The target was a ribonuclease from Acidaminococcus.

Target sequence: MKSKKLPESVFLERIHALQRDLCTLASQPVEQKNVNFGVQLIVVNGRERAVVTIYNGKDGWRPVLSQKEGPFFDRVRNVVFGMDAASSTPSGEKGVGPLLTLLGAVKKPGELWAGSDESGKGDYLGPLCVAAVILDEIGAKKLLALGVRDSKTLSDAKIRRLAPQVYAIAKASAAAALMPQQYNEEYEKAQNLNPLLSTYHIGAIMTVLKKVPECHFALVDQFTRSPYIKNELERAVPGLSVYSHTKGEADMAVAAASILARSLFLKKMEELSQEAGFELPFGGGAQATRAAEKIIQQEGRERLGHYAKLHFANTKNLKG

Starting minibinder: SEDEILFVIKLPDGTIVPVTEDEDNPIEARDYLRSRLKNADDSTSDEQREALREGIRRTEKLL

Co-folded model of the target and the binder:
Amino acid sequence: MKSKKLPESVFLERIHALQRDLCTLASQPVEQKNVNFGVQLIVVNGRERAVVTIYNGKDGWRPVLSQKEGPFFDRVRNVVFGMDAASSTPSGEKGVGPLLTLLGAVKKPGELWAGSDESGKGDYLGPLCVAAVILDEIGAKKLLALGVRDSKTLSDAKIRRLAPQVYAIAKASAAAALMPQQYNEEYEKAQNLNPLLSTYHIGAIMTVLKKVPECHFALVDQFTRSPYIKNELERAVPGLSVYSHTKGEADMAVAAASILARSLFLKKMEELSQEAGFELPFGGGAQATRAAEKIIQQEGRERLGHYAKLHFANTKNLKG
Amino acid sequence: SEDEILFVIKLPDGTIVPVTEDEDNPIEARDYLRSRLKNADDSTSDEQREALREGIRRTEKLL
Repeated sequence: MKSKKLPESVFLERIHALQRDLCTLASQPVEQKNVNFGVQLIVVNGRERAVVTIYNGKDGWRPVLSQKEGPFFDRVRNVVFGMDAASSTPSGEKGVGPLLTLLGAVKKPGELWAGSDESGKGDYLGPLCVAAVILDEIGAKKLLALGVRDSKTLSDAKIRRLAPQVYAIAKASAAAALMPQQYNEEYEKAQNLNPLLSTYHIGAIMTVLKKVPECHFALVDQFTRSPYIKNELERAVPGLSVYSHTKGEADMAVAAASILARSLFLKKMEELSQEAGFELPFGGGAQATRAAEKIIQQEGRERLGHYAKLHFANTKNLKG
Repeated sequence: SEDEILFVIKLPDGTIVPVTEDEDNPIEARDYLRSRLKNADDSTSDEQREALREGIRRTEKLL
């Protein structure tokens, strides 16, 4: 995979532009510190202190911000992430908050992009879910304003409330629930989760791109170093540019996809719980093992694969 | 617009064929798979041929 590291002069020029913008929010000069592979900017306004770290590694310009809440921190996030393409990157002018897009350096404003994410891969019980979403910047700003962010940072109640808004605002969306019976069949063939994830991420992205052929950019989570996802998507969809990022969840299309994937996972878990006659727990821990033992007692061992991903270590620990 | 993916076929050669609930998609997927099987030659593995036949059967059940 090619490094996206910026030349040092380009990186520092962007740092200086960002520092100037952040100074408009500060009650004192913005302090700059060198850190490993990047720069840290300290923004102080009275008693409030925000730390902005910008890395310049293999993934290029990577901002990391304090997770604090409030109007000051929102303004700092807007300056760091809400870039106007005509000003300096990462200027906050007229920008959406920190989750607008990760593709701003490679696509023009107004161009569409796709993102995908999964839910349920670490859950012993229930499906593997994958979703894809296409956004424009107007839709991304609306979703950001509604509070869309990576589903792992949201309650399940909020995910259920947000999912209809994602469907309404996205240019296109698609989702798949690979239920445990089918999951087990496909895992048995591959003997590895990563090919299965790749298959469903590609399928979901291909589905939304077919509905919106003017979309030429896709962002895929970097869960494997294999070039397979990029190669197959670019082969299947001429003109598509595929990117990957280790922190892909900061992108609004990926965050929106995470909400759809989690929403579908929750729906399918409710259905499986109704079939089992009790609420199935999340996760891969002891609670899930005990629930599987109860399923075996009620329906027999041969029914376990209807509820559970059998390759998990939990299966070896069952008492039935 | 939104779309439900019913299943995704992965052929042994790495080709991905998503099958969705969209009315035209199962027909298009079936026809693609039939074309691949018709054009199979000596370099096409038995695994690839069987995967194509299974994909055709699965898409036909939707029609």

All structures and binding outcomes here were predicted by computer, and none was measured.

The first variant paired E4A with I5K in a binder loop, and honestly, the prediction looked like a big step backward. Binder E4 had only grazed target A175, but I5 had nestled against target A174, A175, A176, A204 and T207, with a backbone hydrogen bond to A175. The variant could not be placed reliably on the target. A charged lysine probably suited that alanine-rich surface poorly, though the paired edits left the blame unsettled.

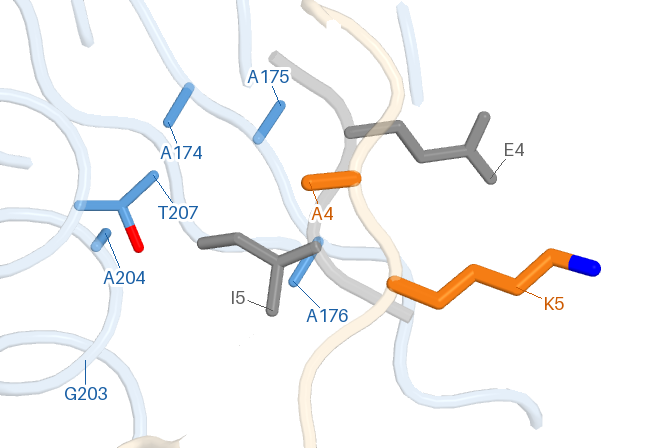
E4A and I5K laid onto the earlier design's pose near target A174, A175, A176, A204 and T207, with old side chains in gray, new ones in orange and target residues in blue. The close-ups each come from a single predicted structure, whose polar contacts are dashed; only those that persist from model to model count as bonds in the text.

Predicted binding after E2V was stronger. The glutamate in this binder loop had rested against target Y167. Valine kept that contact and also reached S173, A174 and A175 on a target strand. A compact, uncharged side chain plausibly sat better between an aromatic ring and those small residues. This variant became the incumbent, the best design so far and the base for further edits.

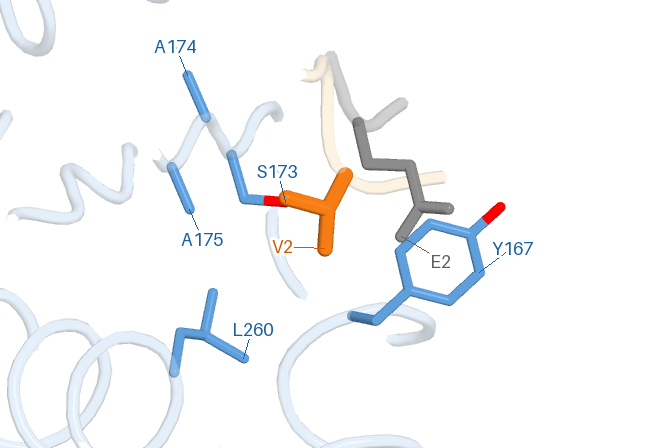
E2V beside target Y167, S173, A174 and A175.

Compared with the incumbent, the binder carrying Q48L showed essentially no change in predicted affinity. Position 48 lay in the binder's second helix, where neither glutamine nor leucine made lasting contact with the target. The extra hydrophobic surface apparently had nothing to grip, and the edit was dropped.

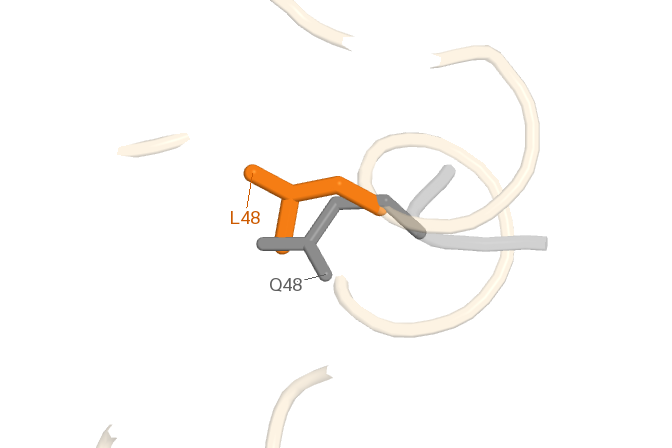
Q48L, with no target residue near enough to be drawn.

With R58F, modelled binding weakened sharply. The arginine, also in the binder's second helix, had only brushed target Q182, and phenylalanine found no consistent partner. Elsewhere, binder K10 lost its packing against target Y228, and the backbone hydrogen bonds from binder G14 to target Y228 and binder I16 to target E232 disappeared. The edit may have shifted how the binder sat, although the local contacts did not explain how. R58 stayed.

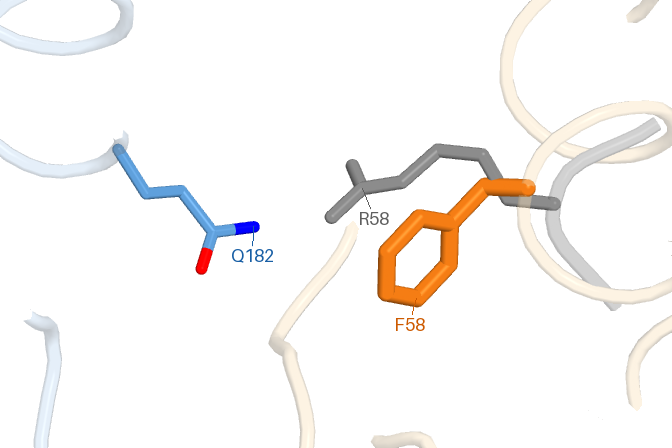
R58F near target Q182.

The V8Y mutant looked like a major setback in the predictions. On the binder's first strand, valine had fitted against T199, Y200 and G203 of a target helix. With tyrosine, no dependable bound arrangement emerged. Glycine has no side chain, so target G203 probably offered a shallow hollow with room for valine but too little for a large ring. The incumbent kept its valine.

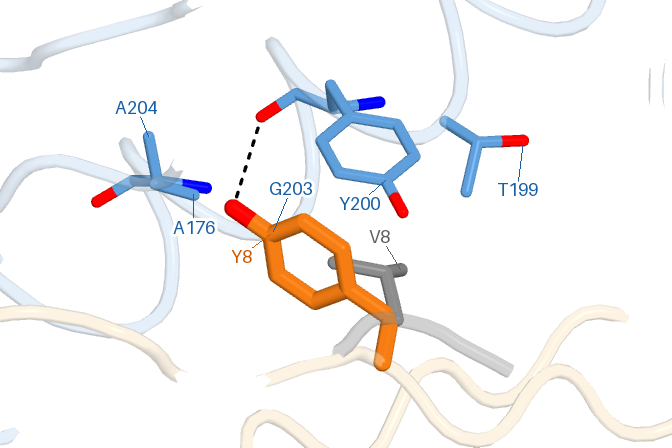
V8Y with target T199, Y200, G203 and A204.

Computed binding after I16D was far weaker. From the binder's second strand, isoleucine had lain against target T199, I202, M206, Y228 and E232, while its backbone hydrogen-bonded to E232. The aspartate variant had no convincing position on the target and was discarded. It likely suffered both from stripping hydrophobic cover off a greasy patch and from bringing a negative charge close to a target glutamate.

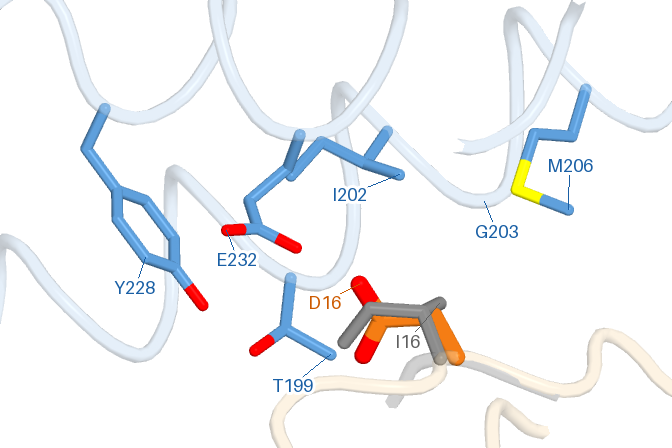
I16D among target T199, I202, M206, Y228 and E232.

Against the incumbent, the binder carrying V2P and I5A showed a large loss of predicted affinity. Binder V2 and I5 had both lined the target strand around A174 and A175, and without them the model could not settle on a complex. Proline restricts the backbone and may have bent the loop, while alanine may have been too short to fill the isoleucine's space. Either could have been responsible, and neither was kept.

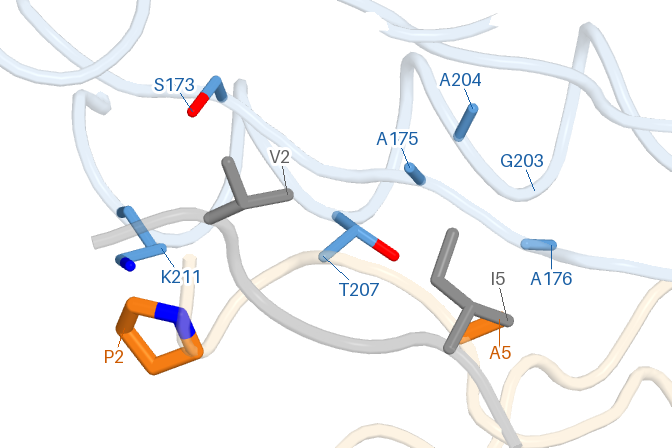
V2P and I5A laid onto the earlier design's pose, near target S173, A175, A176, A204 and T207.

With I5E, predicted binding fell steeply. Isoleucine had bridged the target's strand alanines and its helix residues A204 and T207, whereas the glutamate variant yielded no trustworthy complex. This time the edit stood alone, so the loss traced to binder position 5. Together with the lysine and alanine variants, it suggested a need for a nonpolar side chain of some bulk. I5 remained.

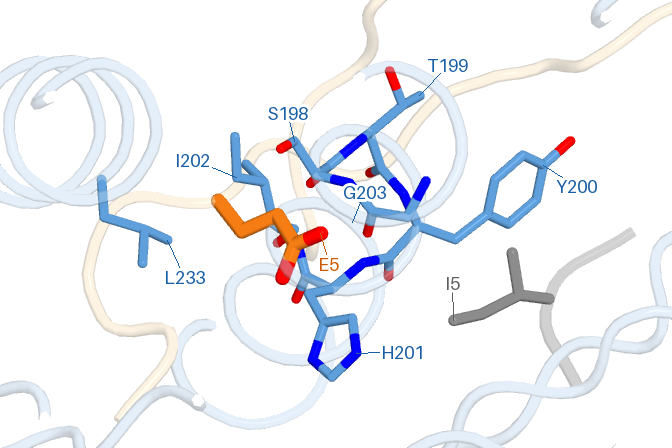
I5E laid onto the earlier design's pose, with target T199, Y200, I202 and G203 among the residues shown.

Honestly, the E4M mutant looked like an improvement in the model. Where the binder's loop glutamate had hardly reached target A175, methionine packed against both A175 and L264. Its flexible, nonpolar side chain seemed a natural match for those hydrocarbon surfaces. The gain came even though binder I5 lost its contact with target A174, and binder T20 its contact with target T207. E4M joined E2V in the incumbent.

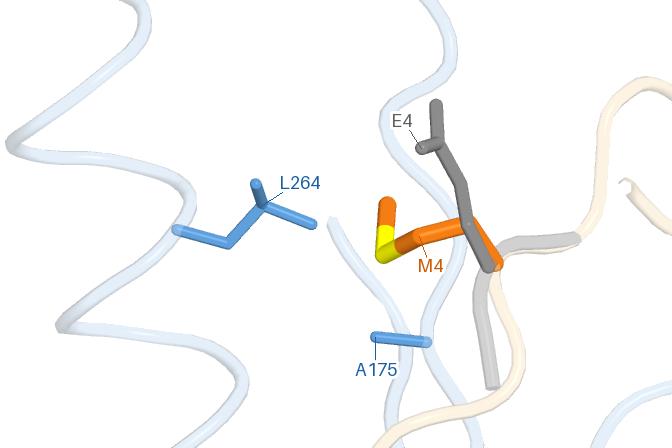
E4M next to target A175 and L264.

Binding after E23K and R34K together was predicted to be stronger. Both positions sat in the binder's first helix, and neither engaged the target consistently before or after, so the contacts did not explain the gain. E23K reversed a charge and R34K preserved one, but their effects could not be separated. Both were carried forward.

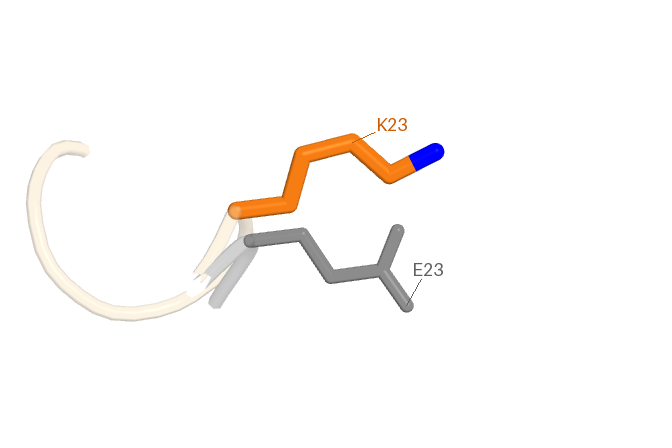
E23K, with no target residue close enough to appear.

Relative to this new incumbent, the binder carrying P18Q showed a loss of computed affinity. Proline, on the binder's second strand, had touched target G203 and M206. Glutamine held on to G203 alone, and a new salt bridge between binder R58 and target E186 did not make up the difference. Proline's compact, nonpolar ring was probably a better partner for methionine than a polar amide, and it stayed.

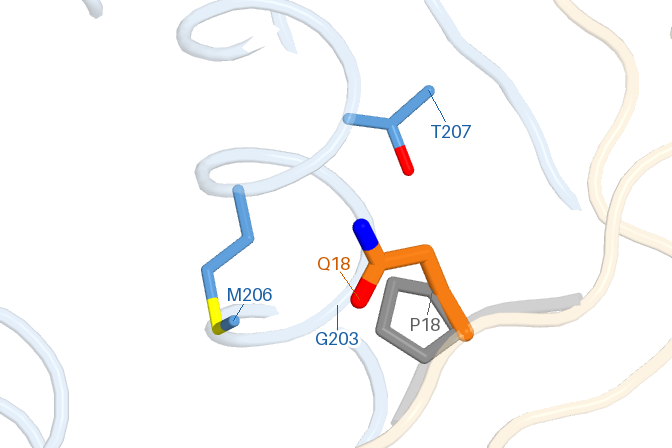
P18Q facing target G203, M206 and T207.

With V8F, modelled binding weakened greatly. Phenylalanine retained valine's packing against target Y200 and G203 and the backbone hydrogen bond to Y200, but lost target T199. Binder I5 regained target T207, yet binder L6 gave up its backbone hydrogen bond to target Q182, and binder K10 and G14 both let go of target Y228. As with tyrosine, the ring was probably too bulky and may have pried neighboring contacts apart. The edit was set aside.

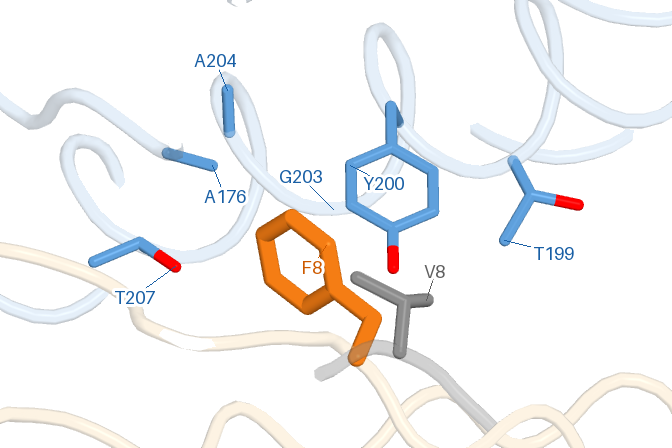
V8F with target T199, Y200, G203 and T207.

The mutant combining V8I and R58Y looked like a step backward in predicted binding. Isoleucine still met target T199 and Y200, but lost G203 and the hydrogen bond to Y200. Binder R58 had skimmed target E186, while tyrosine made no lasting contact. A salt bridge appeared between binder D22 and target K211, but binder K10 came off target Y228, and binder L6 and I16 lost their backbone hydrogen bonds to target Q182 and E232, respectively. Even a little extra bulk at position 8 may have hurt, though an aromatic residue at 58 had already fared badly alone. Neither edit was retained.

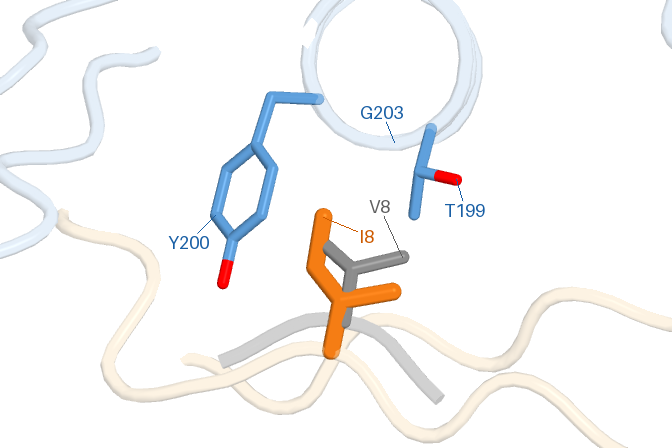
V8I against target T199, Y200 and G203.

Binding after P26I was computed to be stronger. Neither residue at this spot in the binder's first helix made steady contact with the target, so the interface offered no explanation. Proline lacks the backbone hydrogen used in helical hydrogen bonds, and replacing it might have helped the fold, but that remained a guess. P26I entered the incumbent.

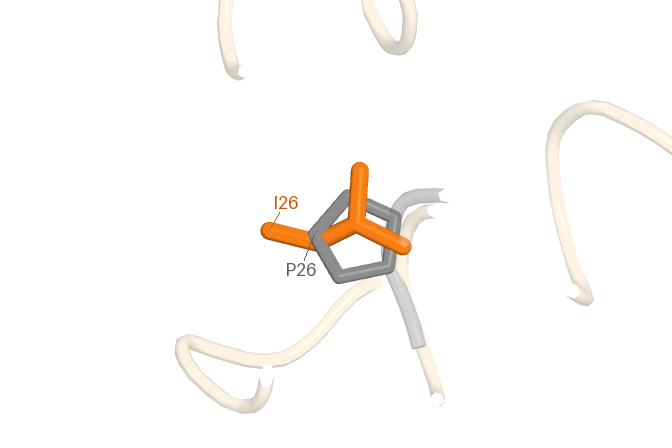
P26I, with no target residue within drawing range.

In comparison to the incumbent, the binder carrying D3Q showed about the same predicted affinity. Glutamine preserved this loop position's backbone hydrogen bonds with target S173 and A175, along with its packing against target A174, T207 and K211. The salt bridge to K211 vanished, and binder V2 slipped off target A174. The backbone pairing thus seemed to matter more than the charge. With nothing gained, D3 stayed.

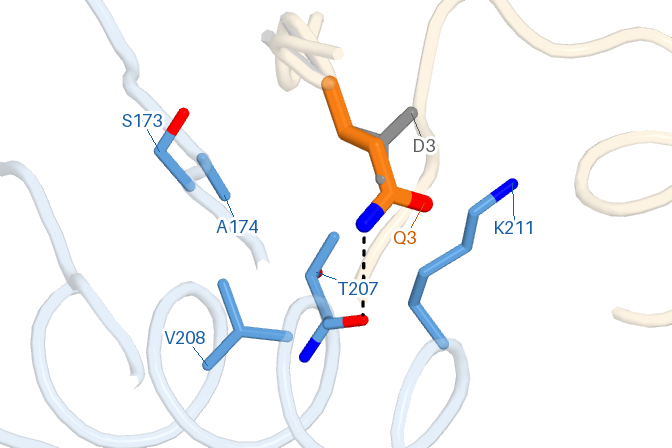
D3Q alongside target S173, A174, T207 and K211.

With V2A, predicted binding held steady. In the incumbent, binder V2 rested on target Y167 and A174, and alanine kept both while adding S173. The earlier benefit of E2V may therefore have owed more to removing glutamate than to valine's particular shape. The incumbent was left unchanged.

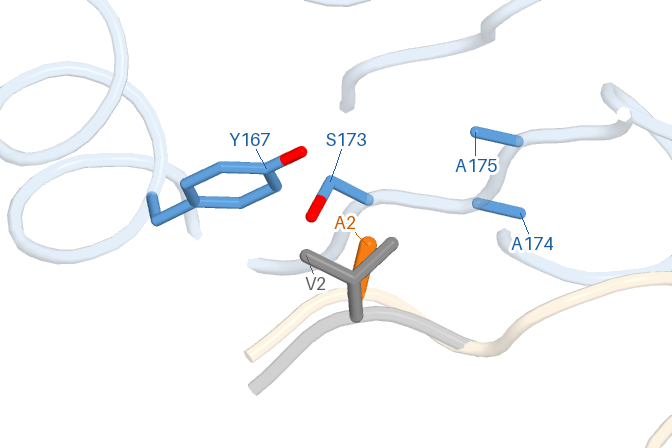
V2A beside target Y167, S173, A174 and A175.

The best design overall carried E2V, E4M, E23K, P26I and R34K. It was predicted to bind far better than the starting binder, with a confidently modelled interface.

Final sequence: SVDMILFVIKLPDGTIVPVTEDKDNIIEARDYLKSRLKNADDSTSDEQREALREGIRRTEKLL

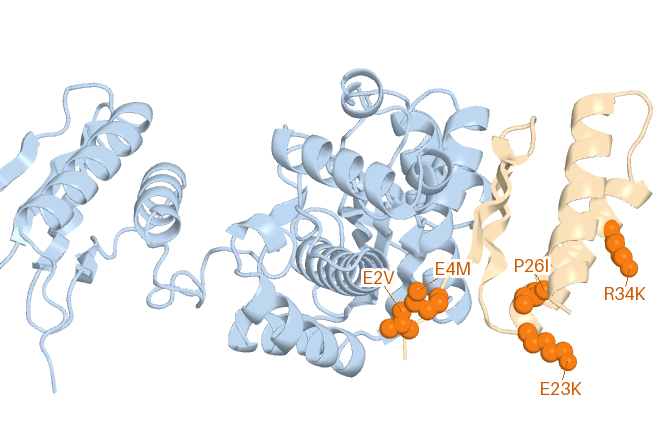
The whole final complex, with the target in pale blue, the binder in pale orange and the side chains that differ from the start as orange spheres.

For this target, the predictions favored a binder loop that paired its backbone with the target strand at S173 and A175 and presented nonpolar side chains around it. That meant a small valine or alanine at binder position 2, methionine at 4 reaching target L264, and isoleucine at 5 against the target's alanines. Position 3 accepted either aspartate or glutamine. On the binder's strands, the preferred residues were a compact valine at 8 over target G203, a hydrophobic isoleucine at 16 against target I202, M206 and Y228, and proline at 18 beside target M206. Away from the interface, isoleucine at 26 and the lysine pair at 23 and 34 were favored for reasons the contacts left open.

The predictions argued against aromatic rings at binder position 8, negative charge at 5 or 16, glutamine at 18 and phenylalanine at 58. Above all, they favored covering the target's nonpolar surface with hydrophobic side chains sized to fit it.